Interviewer: The target is a TonB C-terminal domain-containing protein from a Planctomycetaceae bacterium: MKPYVGLTLLIVGTASLASAGESPAFKVIEVQQTGGFAGVNITYRITPDGEYTRKSRQGTVKGKLDAKQTKTLANAVTAINWEKLPAKLHDPNVADDFVYEMHFIIGEKTHRVTADGTVARKNAYLKPILMTLFKIQRMPVK

The starting minibinder is: NEFIDIIKEILEEGDFEKLERFVRFLIEEVPDPEVIKKAMRVVNKVGKKEKDKEAKFKLGDIYLRLNGAKFPLEDRQ

Modelled complex:
Amino acid sequence: MKPYVGLTLLIVGTASLASAGESPAFKVIEVQQTGGFAGVNITYRITPDGEYTRKSRQGTVKGKLDAKQTKTLANAVTAINWEKLPAKLHDPNVADDFVYEMHFIIGEKTHRVTADGTVARKNAYLKPILMTLFKIQRMPVK
Amino acid sequence: NEFIDIIKEILEEGDFEKLERFVRFLIEEVPDPEVIKKAMRVVNKVGKKEKDKEAKFKLGDIYLRLNGAKFPLEDRQ
């Protein structure tokens, strides 16, 4: 028996059981961003409900994506063709770029993609992922 | 550009708290991806030369906020 009894109990009002039974597009997305002139090392963690953390030397930012952004992220992950997406996207002619090590935990599998920021922004599968990270990245530490 | 001149003045003062507040103003109140791009270039130039580790990290964080704002704004155009 899978332990989501609490979520099922929250839906005990009789009408919405079909939505509660679907598996999310991902279990967690973890991204490590490194590079730039400051030698950053930033860890992002996003859960399927849109909750996120960004951990850096400057501190931890916590927040939640709105429902539209959460759905956009879920759709973007679902659209990835893992057979066509290279595990490493690198342009050796770009200096001082940020590097993103991305881990998509989907069911029991972890898909790992490492990409330069410039390359990832141009990739049809990764661009919407990066756009989500940019919203989290610009949030100040309070 | 007047905003860029202000950034350069704040950088000369070395007041990173003031820089953070002004960058936040640029992003939130007057979001222009070309101004942000120019700000990123100035912050990057200063940050690459910065020898104080804590100041370099603060400039790096400011650069990240500019970076995170620029590309979504460009995408809206």

Where do they meet?

Designer: Mainly along the binder's fourth helix and following loop, which face target Phe37, Ile42, Phe98 and the helix bearing Phe134, Gln137 and Arg138. All structures and binding outcomes here are computed, not measured.

Interviewer: Is binding impaired by the binder replacements Glu54Leu + Arg65Ser?

Designer: No, it's predicted to be preserved. Position 54 loses its salt bridge to target Arg57, and 65 leaves target Arg138 and Pro140. New hydrogen bonds elsewhere may compensate. The starting design stays.

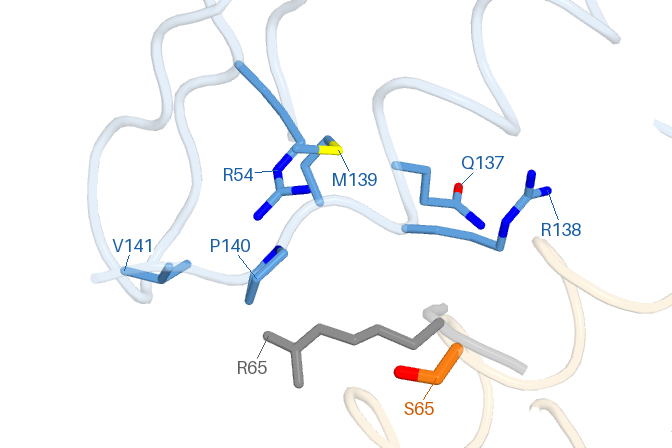
Arg65Ser near target Arg54, Arg138 and Pro140, with the old side chain gray, the new orange and target residues blue. The close-ups each come from a single predicted structure, whose polar contacts are dashed; the description keeps to bonds found in a majority of the models.

Interviewer: Would Lys58Trp + Pro72Phe give me a better binder?

Designer: No, a far worse one, as modelled. Trp58 finds no lasting contact, and loop position 72 trades target Phe134 for Lys135 and Arg138. Losing proline's rigidity may unsettle the loop.

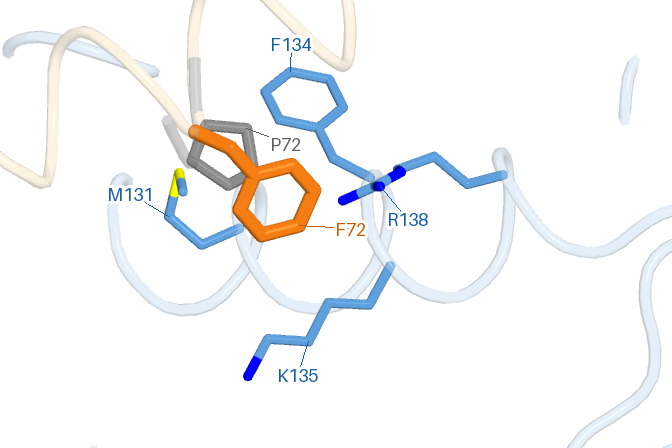
Pro72Phe beside target Phe134, Lys135 and Arg138.

Interviewer: Does Phe71Tyr + Leu73Ile cost us any binding?

Designer: No, it gains predicted binding and becomes the best design so far. Tyr71 keeps the ring's contacts with target Arg121 and Phe134 and adds Met131, while Ile73 newly reaches target Arg138. The loop probably sits more snugly, though either replacement could be responsible.

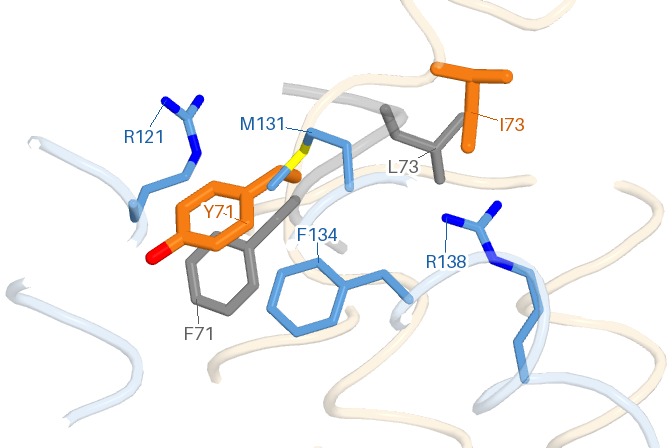
Phe71Tyr + Leu73Ile with target Arg121, Met131, Phe134 and Arg138.

Interviewer: Building on that, does the binder attach better after Phe57Trp + Gly68Lys?

Designer: No, it's expected to attach far less well. Gly68's backbone hydrogen bonds to target Gln137 and Arg138 disappear, and lysine brings positive charge near that arginine, plausibly repelling it. Position 57 also loses its backbone bond to target Gln58.

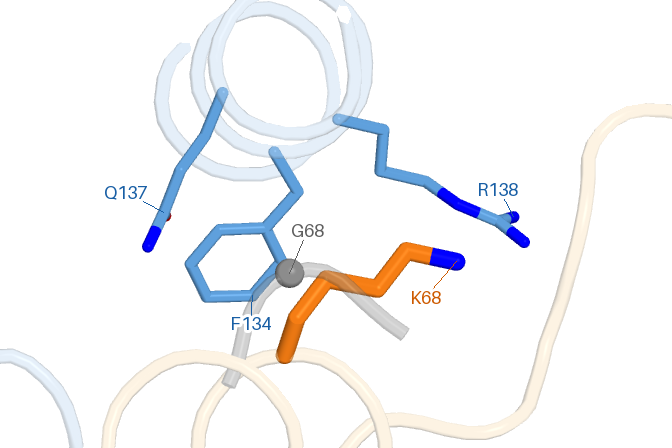
Gly68Lys against target Phe134, Gln137 and Arg138.

Interviewer: Rate Asn44Gly + Phe57Tyr as positive, negative or null for affinity.

Designer: Null, the prediction says, so neither is kept. Gly44 only grazes target Phe37, where asparagine rested, and Tyr57 lies against target Arg57 as phenylalanine did. Asn44's side chain seems dispensable.

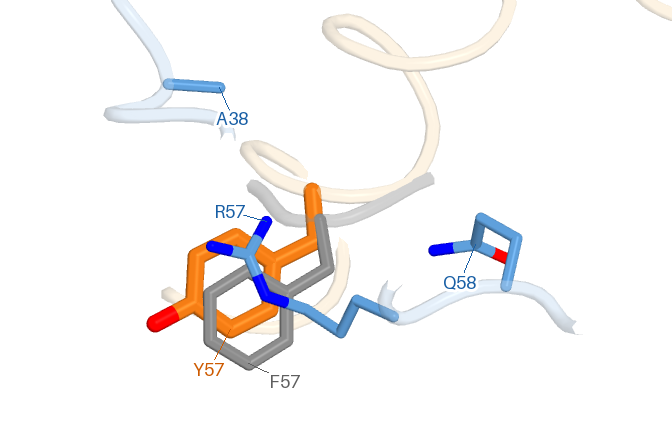
Phe57Tyr near target Ala38, Arg57 and Gln58.

Interviewer: Is binding impaired by Lys58Gln + Gly68Met?

Designer: Yes, predicted binding is impaired. Gln58 loses lysine's faint target contact. Met68 presses against target Phe134, Gln137 and Arg138, but glycine's backbone bonds vanish and the binder shifts. Even an uncharged side chain may crowd this spot.

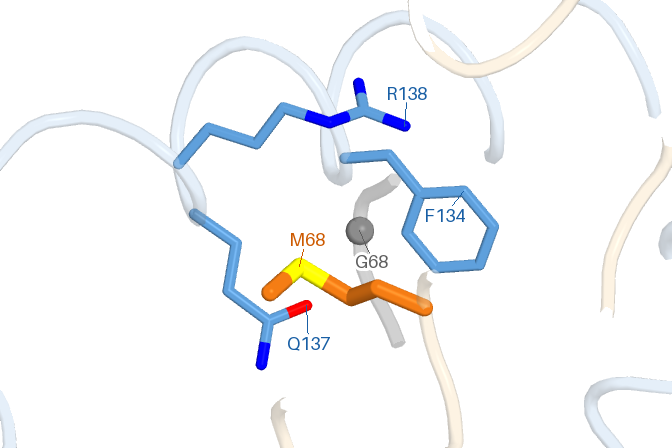
Gly68Met beside target Phe134, Gln137 and Arg138.

Interviewer: Would Gly47Lys + Tyr71His give me a better binder?

Designer: No, a far worse one by prediction, with no reliable placement on the target. Gly47, in the third helix, skimmed target Phe37, and Tyr71 covered target Arg121, Met131 and Phe134. Without new contacts to examine, the cause stays uncertain.

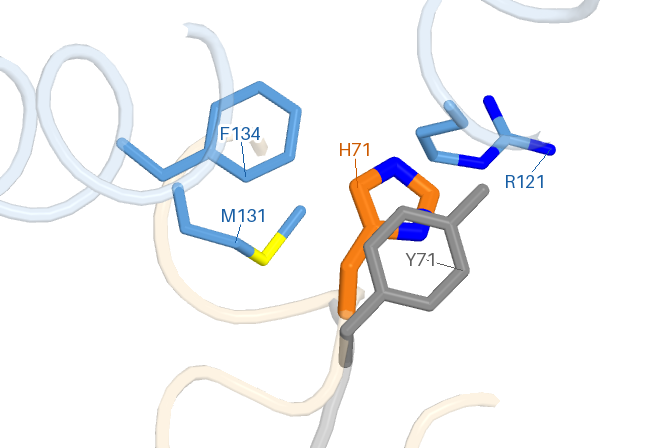
Tyr71His with target Arg121, Met131 and Phe134.

Interviewer: Does Glu9Arg + Arg65Asn cost us anything?

Designer: Yes, modelled binding is lost. Position 9, in the first helix, contacts the target in neither form. Asn65 gives up arginine's packing against target Arg138 and Pro140 and its bond to the Arg138 backbone. Serine was tolerated here before that bond formed, so context may matter.

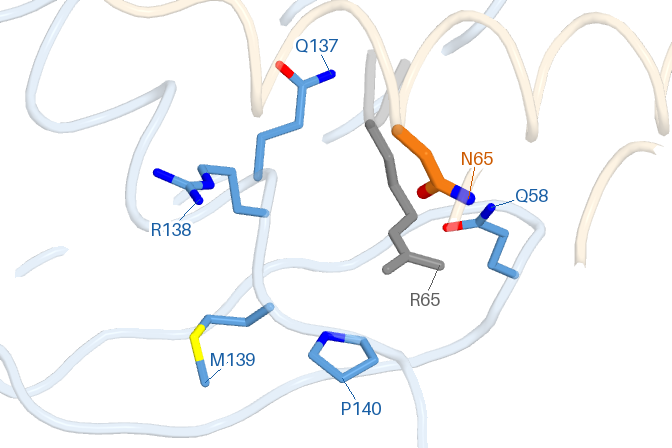
Arg65Asn near target Gln137, Arg138 and Pro140.

Interviewer: Does the binder attach better after Asn67Gln + Ala69Gly?

Designer: No, less well in the model. Gln67 retains the hydrogen bond to target Gln137 but moves from target Phe98 to Phe134. Position 69 still just brushes target Arg138, though glycine may loosen the helix. Binder Gly68 loses its backbone bonds.

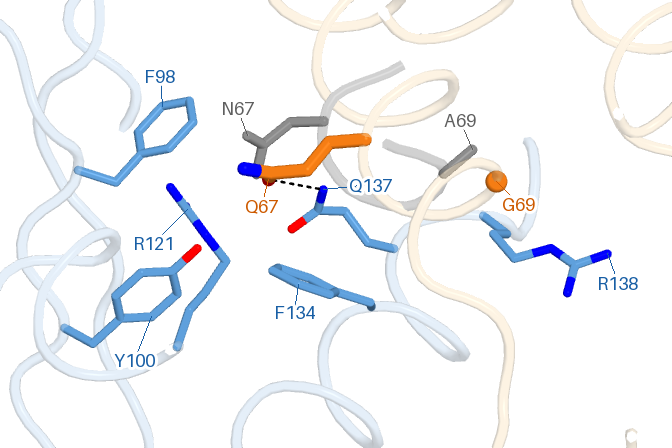
Asn67Gln + Ala69Gly among target Phe98, Phe134, Gln137 and Arg138.

Interviewer: How do you rate Val43Phe + Leu64Met?

Designer: Most likely null for predicted affinity, so neither is carried forward. Phe43 makes less contact with target Phe37 than valine did. Met64 keeps target Ile42 and Gln137, exchanging Phe98 for Arg54. Another flexible, nonpolar side chain apparently fits there.

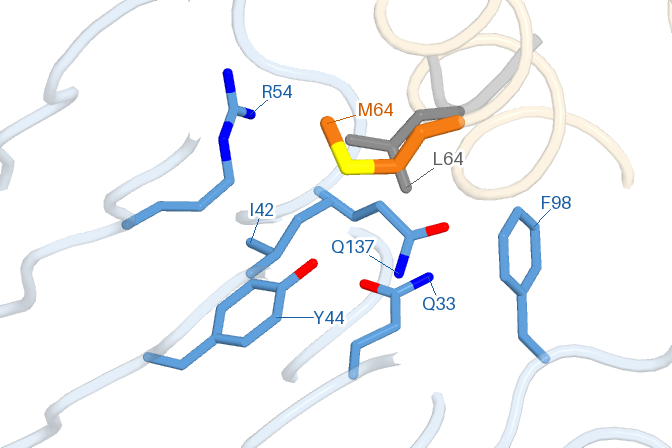
Leu64Met among target Ile42, Arg54, Phe98 and Gln137.

Interviewer: Is binding impaired by Asn67Thr + Tyr71Trp?

Designer: Yes, the model has it impaired. The shorter Thr67 loses asparagine's hydrogen bond to target Gln137, and binder Gly68's backbone bonds go too. Trp71 touches the same target residues as tyrosine, so its extra bulk reaches nothing new.

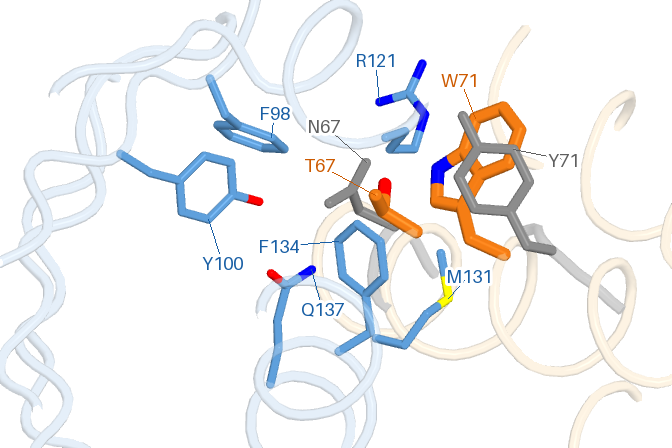
Asn67Thr + Tyr71Trp with target Phe98, Arg121, Met131, Phe134 and Gln137.

Interviewer: Would Leu64Tyr + Tyr71His give me a better binder?

Designer: No, a worse one is predicted. Tyr64 hydrogen-bonds to target Tyr44 and Arg54 but leaves Phe98. His71 bonds to target Arg121 but leaves Met131. The polar gains may not repay the lost nonpolar packing.

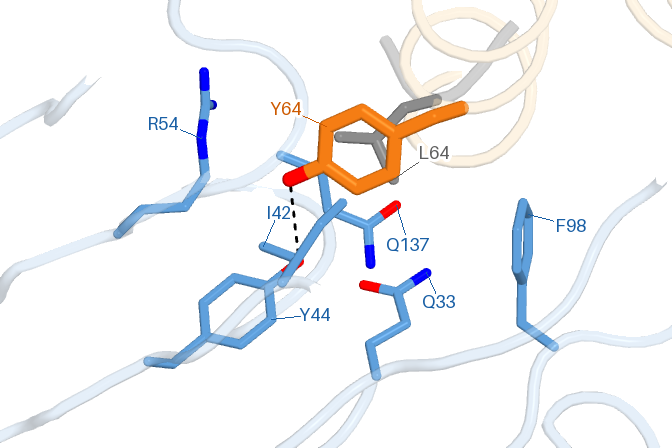
Leu64Tyr amid target Ile42, Tyr44, Arg54 and Phe98.

Interviewer: Does Phe57Gly + Ile62Ala cost us any binding?

Designer: No, it gains computed binding and is now the best design so far. Gly57 gives up the ring's contact with target Arg57, and position 62 remains off the interface. Elsewhere, binder Asp61 and Asp75 form salt bridges to target Arg54 and Arg121 respectively, and binder Ala69 settles against target Arg138. Less bulk may let the helix reseat, but neither replacement can be credited alone.

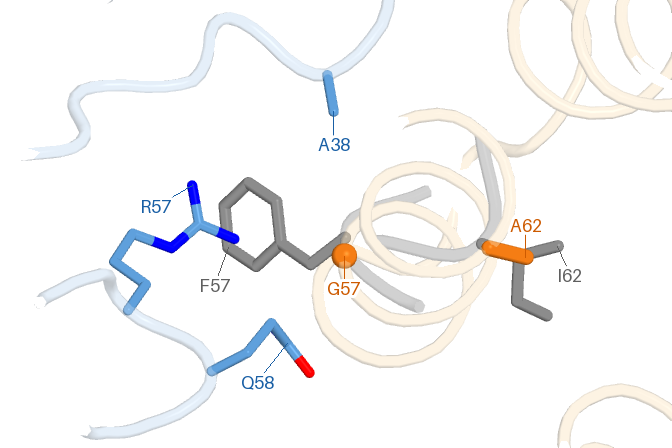
Phe57Gly + Ile62Ala near target Ala38, Arg57 and Gln58.

Interviewer: From there, does the binder attach better after Lys58Asp + Ala69Gly?

Designer: No, it's expected to attach less well. Where lysine grazed target Gln58, Asp58 makes a salt bridge to target Arg57, but binder Asp61 loses its bridge to target Arg54. Gly69 also lacks the methyl group that rested against target Arg138. The trade looks unfavorable.

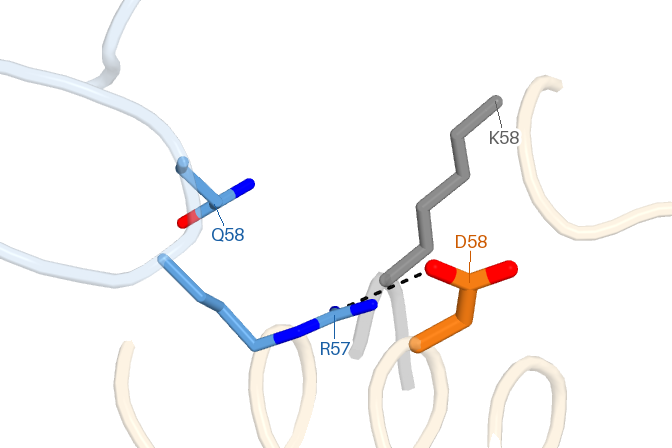
Lys58Asp beside target Arg57 and Gln58.

Interviewer: Rate Lys56Phe + Gly60Val for affinity.

Designer: Strongly negative, as predicted, with no dependable bound arrangement. Lys56 lay against target Phe37 and Ala38, and Gly60 skimmed both. A branched valine might not fit so near that loop, though losing the lysine could also matter.

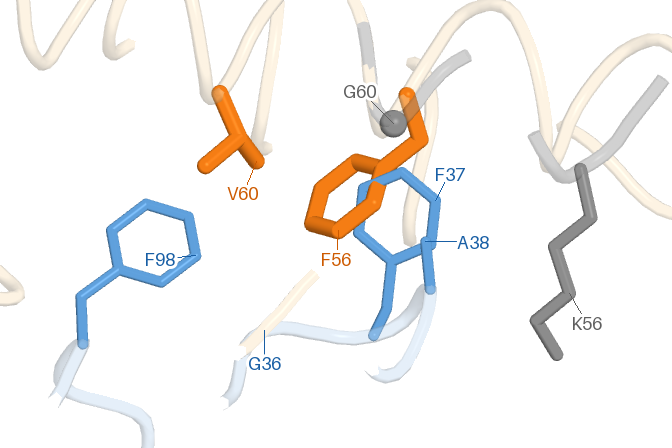
Lys56Phe + Gly60Val laid onto the earlier design's pose, near target Gly36, Phe37, Ala38 and Phe98.

Interviewer: Is binding impaired by Asn44Phe + Leu64Glu?

Designer: Yes, impaired in the prediction. Phe44 keeps target Phe37 and adds Asp96. Glu64 hydrogen-bonds to target Gln58 but loses leucine's packing against target Arg54 and Phe98, and the recently gained salt bridges break. A charge beside target Ile42 is probably a poor fit.

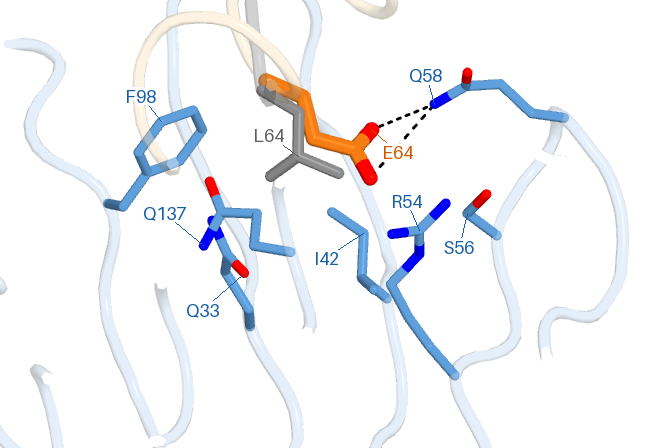
Leu64Glu among target Ile42, Arg54, Gln58 and Phe98.

Interviewer: Which design is best overall?

Designer: The one carrying Phe57Gly + Ile62Ala + Phe71Tyr + Leu73Ile, predicted to bind far better than the start, with a confidently modelled interface: NEFIDIIKEILEEGDFEKLERFVRFLIEEVPDPEVIKKAMRVVNKVGKKEKDKEAKGKLGDAYLRLNGAKYPIEDRQ

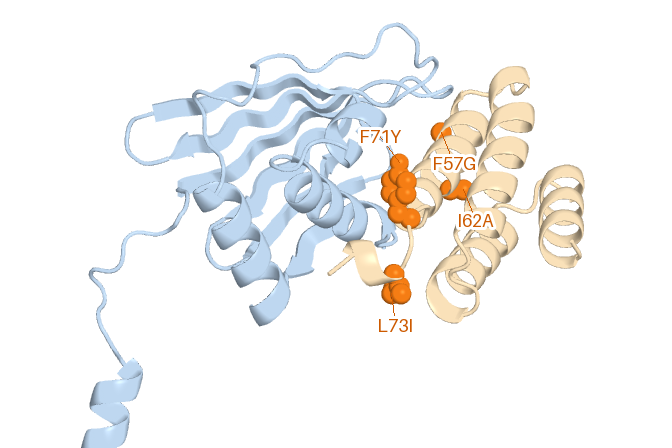
The final complex, with the target pale blue, the binder pale orange and side chains differing from the start as orange spheres.

Interviewer: What does this target want from a binder?

Designer: The predictions favor nonpolar contact around target Phe37, supplied by binder Val43, Leu59 and Tyr63, and leucine or methionine at 64 against target Ile42. They favor binder Asn67 bonding to target Gln137, Gly68 and Ala69 close to target Arg138, and Tyr71 across target Arg121, Met131 and Phe134. Binder Arg65 adds a backbone bond to target Arg138, while binder Asp61 and Asp75 pair with the target's positive charges. Small residues at 57 and 62 are favored together.

They argue against bulk at binder positions 47, 60 and 68, replacing Pro72, and trading nonpolar packing at 64 or 71 for hydrogen bonds. Every replacement came paired with another, so these single-position preferences remain inferences.